# A nanobody against a Vibrio DUF6966 protein

The starting design was a nanobody (VHH) modelled against helices and loops of a DUF6966 domain-containing protein from Vibrio.

Target sequence: MKNISSIVSEMIELLETYGYFDWAKALKSNVSYMSDSPTEAKSRIVSMYGGMGSLNDIVLHQNGVPNLKDNLRFSELRSELYNICIK

Starting design: QVQLQESGGGLVQAGGSLRLSCAASGGTSNIYIMAWFRQAPGKAREFAAGIFVKIGITDYEDSVKGRFTISRDNAKNTMYLQMNSLKPEDTAVYYCAALARDTDGTYGPGMLLIYWGKGTQVTVSS

Co-folded model of the target and the binder:
Amino acid sequence: MKNISSIVSEMIELLETYGYFDWAKALKSNVSYMSDSPTEAKSRIVSMYGGMGSLNDIVLHQNGVPNLKDNLRFSELRSELYNICIK
Amino acid sequence: QVQLQESGGGLVQAGGSLRLSCAASGGTSNIYIMAWFRQAPGKAREFAAGIFVKIGITDYEDSVKGRFTISRDNAKNTMYLQMNSLKPEDTAVYYCAALARDTDGTYGPGMLLIYWGKGTQVTVSS
């Protein structure tokens, strides 16, 4: 069973690799609540999922060319994180 | 929503060829990526080949590059994997996968999800 920190850490690496630094910072900030308030951390992370312009819309591009394997991996992590946080 | 059905697996001698098919149905206009993964006995499922559906860019794992060719028939919503010069280490269950937007809006409208087929067995004998 993967924990939230492991999933978020891998997502942050992918986001930073592709230059999505504001998203990576937001994930870092929200997951930092896990030690003191896991419920608050999960609620903050869930709020990052939504409509247009949310975490849901991210497609990883480098120099205008999307990376196939990294987008598959990021999508797997994104859905795993959501599912853990809504439990 | 998106459903994937693999076919074309079987037993083949080393050096031989097989062609796998993956028929996609349900919301196929929302598919970004189609890919083949494979899982050998006792090992993790691994990426083998994939294609960006709309722009046609392909990618291959190094171990299959030059031997496997991915293609797609858009009219039939079917992806193919032509596997040539097969080796015993290619023995695996081959899974079709698709990265597609969730049209149900279950949570977060438009979330990109990975959909998986049931897999097809490929066995390469020496």
């Amino acid at each position: 069973m993967k924990n939230i920190s492991s999933i978020v850490s891998e997502m942050i690496e992918l986001l930073e690799t592709y230059g999505y630094f504001d998203w990576a910072k937001a994930l870092k900030s929200n997951v930092s609540y896990m030690s003191d308030s896991p419920t608050e951390a999960k609620s903050r992370i869930v709020s990052m999922y939504g409509g247009m312009g949310s975490l849901n819309d991210i497609v990883l591009h480098q120099n205008g060319v999307p990376n196939l394997k990294d987008n598959l991996r990021f999508s797997e992590l994104r859905s795993e994180l959501y599912n853990i946080c809504i439990k | 929503q998106v459903q994937l059905q693999e076919s074309g697996g079987g037993l083949v001698q080393a050096g031989g060829s097989l062609r796998l098919s993956c028929a996609a149905s349900g919301g196929t206009s929302n598919i970004y990526i189609m890919a083949w993964f494979r899982q050998a006995p006792g090992k993790a499922r691994e990426f083998a080949a994939g294609i960006f559906v709309k722009i046609g860019i392909t990618d291959y794992e190094d171990s299959v590059k030059g031997r496997f060719t991915i293609s797609r028939d858009n009219a039939k919503n079917t992806m193919y994997l032509q596997m040539n010069s097969l080796k015993p280490e290619d023995t695996a269950v081959y899974y079709c996968a698709a990265l597609a937007r969730d049209t149900d809006g279950t949570y977060g409208p438009g979330m990109l999800l990975i959909y998986w087929g049931k897999g097809t067995q490929v066995t390469v004998s020496s």

Residues are numbered sequentially along each chain, without an antibody scheme. The binder's I33 (CDR1), F52 and D59 (CDR2), and F37 and F47 (framework) gathered around the target's helical L68 and L72. In CDR3, L99, Y107, M111 and I114 extended the interface to target residues including N56, N71, E76 and Y82. Binder E61 and R101 formed salt bridges with target K69 and D57, respectively.

Every structure and outcome here was computed, and nothing was measured in a lab. Each round mutated the incumbent, the best design so far.

## CDR3 and CDR2 along the target's loops

Round 1 made L112->V in CDR3, where the leucine brushed target N56, I58, V59, S75 and R78. In this variant, predicted binding was weaker than in the incumbent, so L112 stayed. The complex could not be modelled reliably, leaving the cause unclear, though valine's branching near the backbone may have suited the loop poorly.

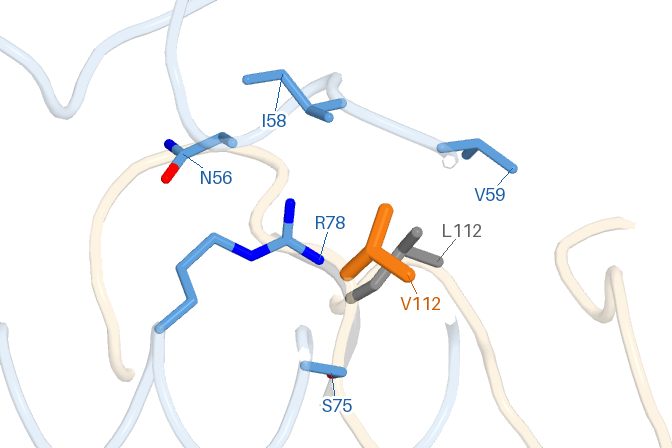
L112->V beside target N56, I58, V59, S75 and R78, with the old side chain gray, the new one orange and target residues blue. The close-ups each come from a single predicted structure, whose polar contacts are dashed; a bond that most other predictions lack is treated as absent in the text.

Round 2 tried F52->W in CDR2, where the phenylalanine lay against target P66, N67 and L68. The prediction flagged little change in affinity, and the incumbent stood. Tryptophan still met P66 and L68, so its larger ring apparently added nothing useful.

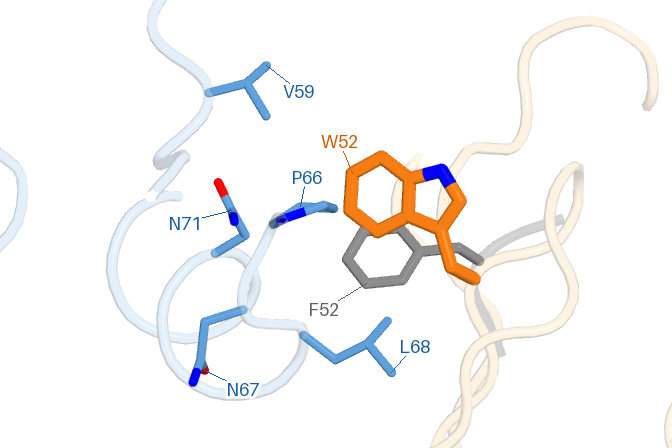
F52->W with target V59, P66, N67, L68 and N71.

Round 3 introduced P109->H at a CDR3 proline that grazed target G50, G51 and N56. With this mutation, the modelled complex held about as well as before, and the proline was retained. Histidine rested on target G51, but a glycine offers little surface to bury, which may be why nothing was gained.

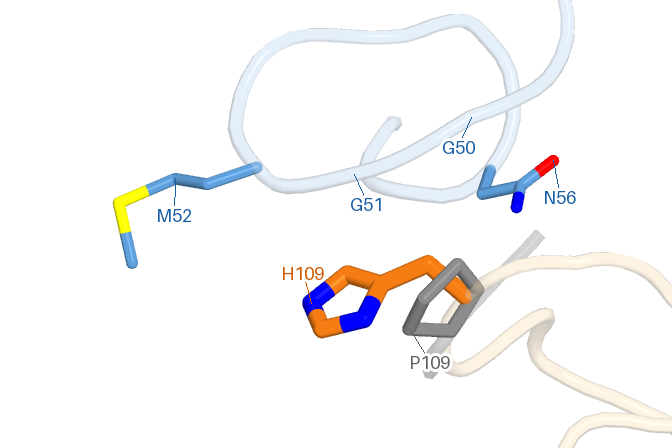
P109->H with target G50, G51, M52 and N56.

## Around the target's L68 and L72

Round 4 paired I57->L in CDR2 with I114->L in CDR3. I57 skimmed target L68, while I114 sat against L72, S75 and E76. The target was predicted to find this binder an essentially unchanged partner, and neither mutation was kept. L57 still skimmed L68, and L114 met L72 and E76, suggesting that both sites tolerated a reshaped aliphatic side chain.

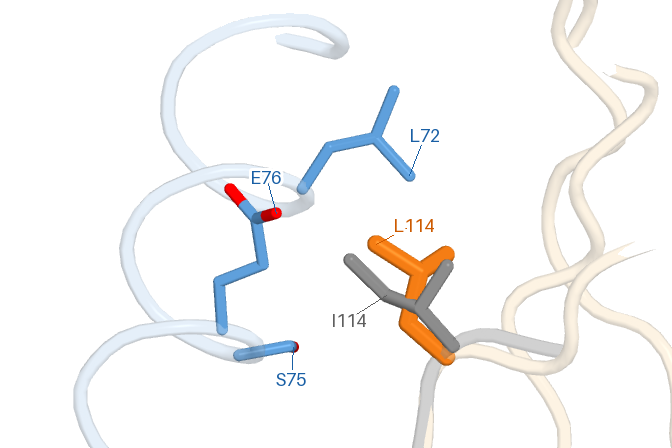
I114->L with target L72, S75 and E76.

Round 5 combined G50->V and I57->L, both at CDR2 positions in light contact with target L68. After these mutations, the binder was expected to bind more loosely, and both were dropped. No trustworthy placement emerged. Since round 4 had tolerated I57->L, crowding by V50 was a plausible cause, though it was not tested alone.

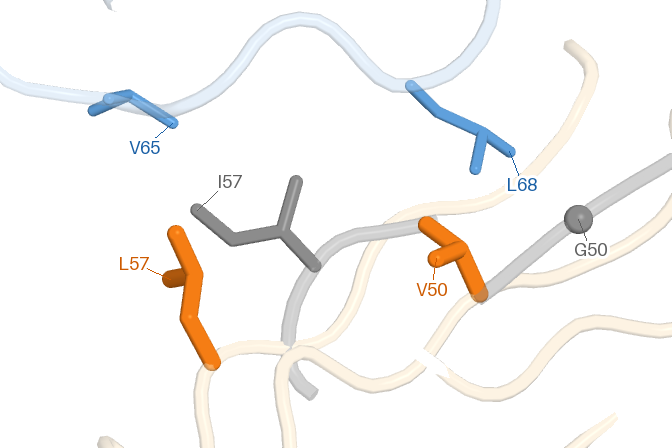
G50->V and I57->L with target V65 and L68.

Round 6 made F52->L, replacing the ring that lay on target P66, N67 and L68. Predicted binding was stronger in this variant, which became the incumbent. Leucine packed only against L68, so added contact did not explain the gain. A smaller, flexible hydrophobic group may have fitted this spot more easily than either aromatic ring.

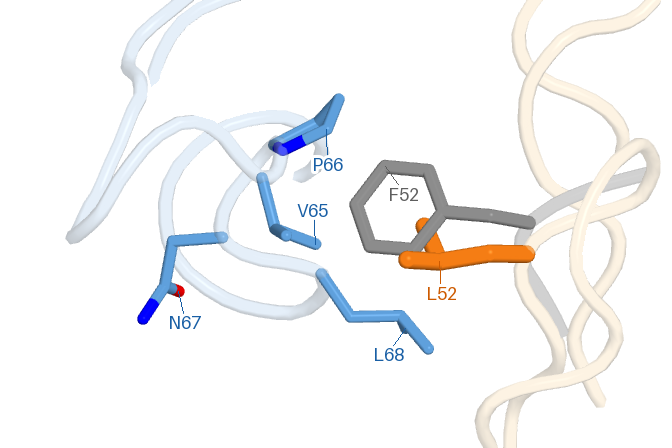
F52->L with target V65, P66, N67 and L68.

## CDR3 near the target's N56, D57 and Y82

Round 7 tested G110->P at a CDR3 glycine that lightly touched target N56. The prediction pointed to a loss of affinity, and the glycine stayed. Proline touched N56 just as lightly, but the neighbouring M111 came away from target R78 and S79. Proline's restricted backbone probably reshaped the loop.

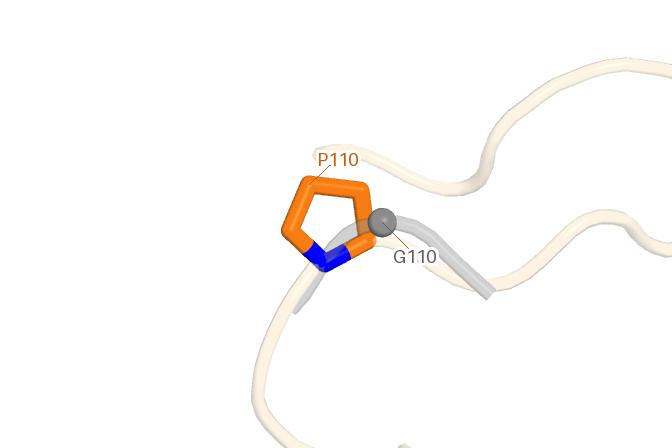
G110->P, with no target residue close enough to be drawn.

Round 8 tried Y107->L in CDR3. The tyrosine lay against target Y82 and N83, hydrogen-bonded to N83, and bonded to N56 through its backbone. Owing to this mutation, the modelled complex weakened, so Y107 was retained. Leucine kept only the Y82 contact, and binder M111 lost target S79. The site appeared to need tyrosine's reach and hydrogen bonding as well as hydrophobic bulk.

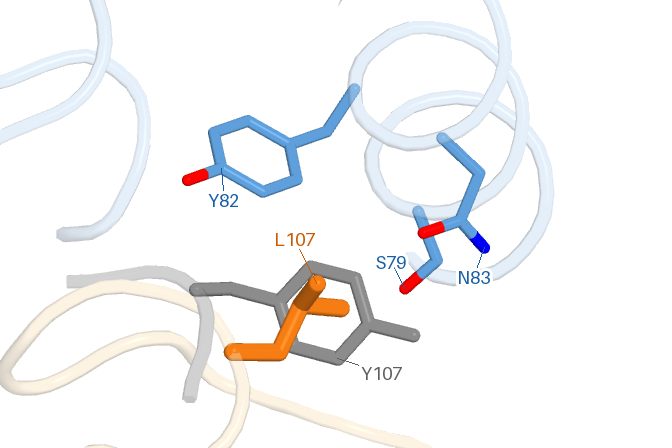
Y107->L with target S79, Y82 and N83.

Round 9 combined L99->P and G110->P in CDR3, where L99 rested on target N71 and G110 grazed N56. The target was predicted to find this binder a looser partner, and the pair was discarded. P99 met target L72 and S75, and P110 made a backbone hydrogen bond to N56. Binder Y32 and A35 gained contacts, but F37, Y107 and M111 lost target L72, Y82 and R78, respectively. The losses seemingly outweighed the gains, although G110->P had already fared badly alone, so the effect of L99->P remained unknown.

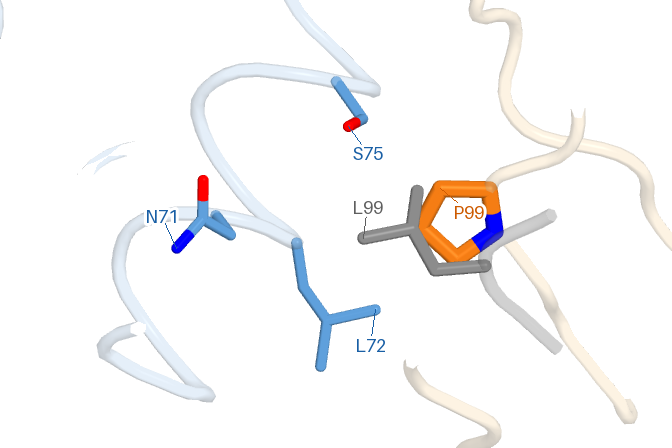
L99->P with target N71, L72 and S75.

Round 10 made R101->S at the CDR3 arginine that formed a salt bridge with target D57. Afterwards, the binder was expected to hold less tightly, and the arginine stayed. Serine found no lasting partner, being short and uncharged. A new hydrogen bond between the backbones of binder L112 and target N56 apparently could not replace the charge pair.

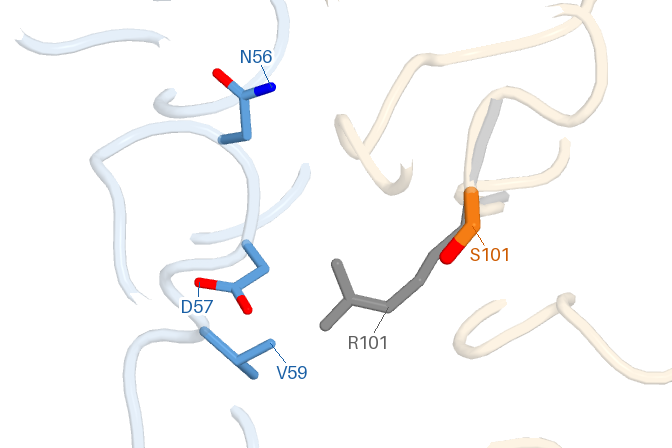
R101->S with target N56, D57 and V59.

## CDR2 beside the target's L68

Round 11 introduced I51->W at a CDR2 residue in marginal contact with target L68. Computed binding was weaker in this variant than in the incumbent, which stood. Tryptophan's contact was equally marginal, so the interface offered no explanation. The large ring may have disturbed the nanobody's own packing.

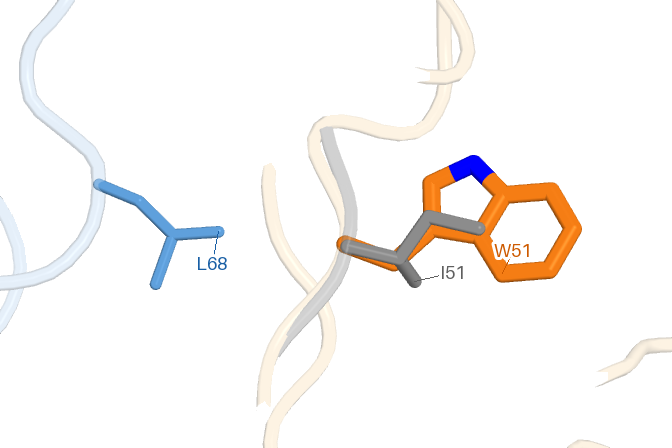
I51->W with target L68.

Round 12 paired G50->S with I57->V. Binder G50 brushed target L68, and I57 brushed V65 and L68. The prediction flagged a large loss of affinity, and neither mutation was kept. As in round 5, the binder could not be placed with confidence. Both rounds gave position 50 a side chain, hinting that it had room only for glycine, but both also changed position 57.

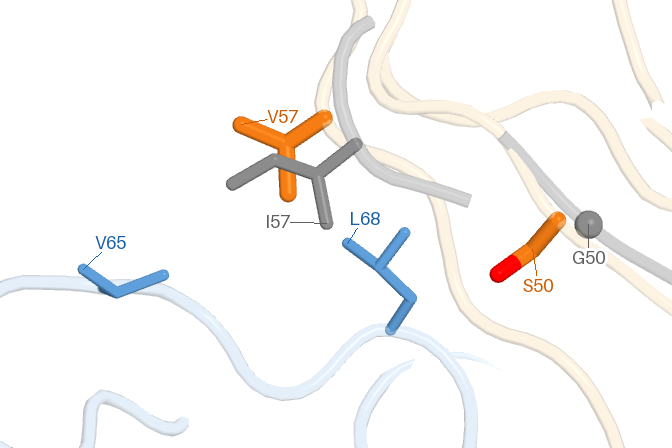
G50->S and I57->V with target V65 and L68.

## CDR3 along the helical face, and the CDR2 tip

Round 13 combined G108->P and I114->V in CDR3. G108 grazed target N56, and I114 sat on L72, S75 and E76. Owing to the pair, the modelled complex strengthened, and both mutations entered the incumbent. P108 nestled against target Y49 and Y82, V114 kept the isoleucine's contacts, and framework W116 gained a hydrogen bond to target E76. Proline often packs well on aromatic rings, which could explain the gain, but neither mutation was tested alone.

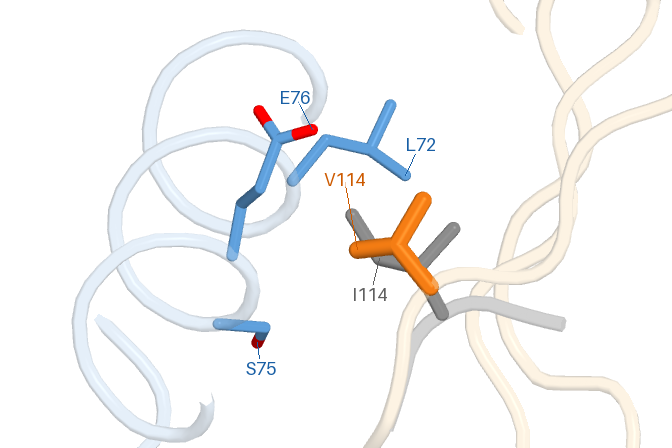
I114->V with target L72, S75 and E76.

Round 14 tried L112->P, at the leucine that skirted target N56, I58, V59, S75 and R78. The target was predicted to find this a far looser partner, so L112 remained. The binder shifted, leaving P112 just touching target S79. Binder L99 and P109 found new contacts, but Y107 lost its hold on target Y82 and N83. Proline lacks a backbone NH and, like valine, limits backbone shape, so this position may have helped set the loop's conformation.

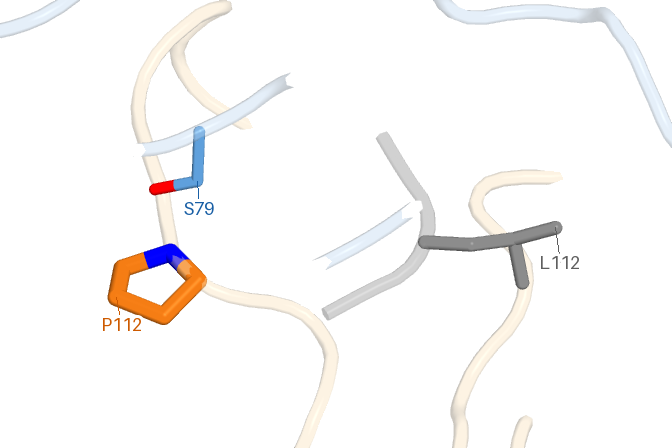
L112->P with target S79, the old binder laid onto the new pose.

Round 15 made L113->V, at a CDR3 leucine in slight contact with target S79. After this mutation, the binder was expected to bind more tightly, and it became the incumbent. Valine touched S79 just as slightly, so the contacts did not account for the gain. An effect on loop shape was one possibility.

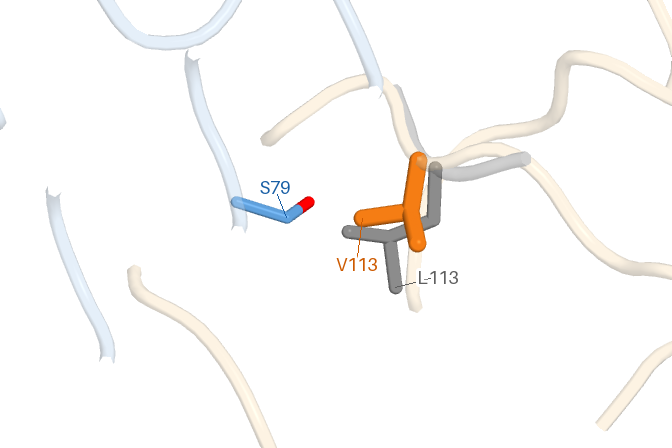
L113->V with target S79.

Round 16 tested I55->T, at a CDR2 residue with no persistent target contact. Predicted binding was about as strong as in the incumbent, which was retained. Threonine also stayed clear of the target, which probably made its polarity unimportant.

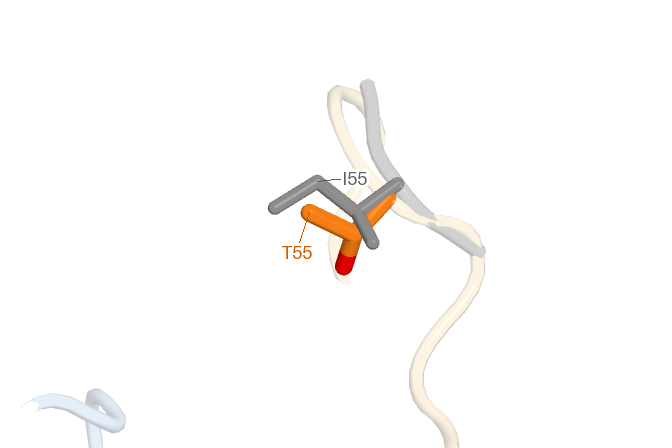
I55->T, with no target residue close enough to be drawn.

## The whole interface

The best design came from round 15 and carried F52->L, G108->P, L113->V and I114->V. Its predicted binding was far better than the starting design's, and its interface was modelled with confidence.

Final design: QVQLQESGGGLVQAGGSLRLSCAASGGTSNIYIMAWFRQAPGKAREFAAGILVKIGITDYEDSVKGRFTISRDNAKNTMYLQMNSLKPEDTAVYYCAALARDTDGTYPPGMLVVYWGKGTQVTVSS

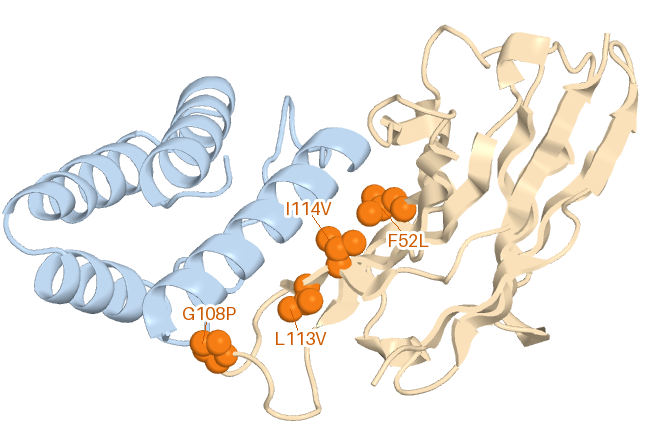
The final complex, with the target pale blue, the binder pale orange and the side chains that differ from the start as orange spheres.

The predictions favored a hydrophobic cradle for the target's L68 and L72, built from binder I33, F37, F47, L52 and V114, with leucine preferred to an aromatic ring at 52. Charged binder residues flanked it: R45 paired with target E76, E61 with K69, and R101 with D57. Of these, only R101 was mutated, and it was worth keeping.

In CDR3, the predictions favored tyrosine at 107 against target Y82 and N83, leucine at 112 with its backbone bonded to N56 and R78, and valine at 113. M111 spread its flexible side chain across target Y49, N56, R78 and S79. Proline at 108, against target Y49 and Y82, was favored together with valine at 114.

The changes to avoid, by these predictions, were proline at 110, proline or valine at 112, serine at 101, leucine at 107, tryptophan at 51 and, less certainly, a side chain at 50. Several of those positions hardly touched the target when they were mutated, so light contact did not mean that a residue was free to change.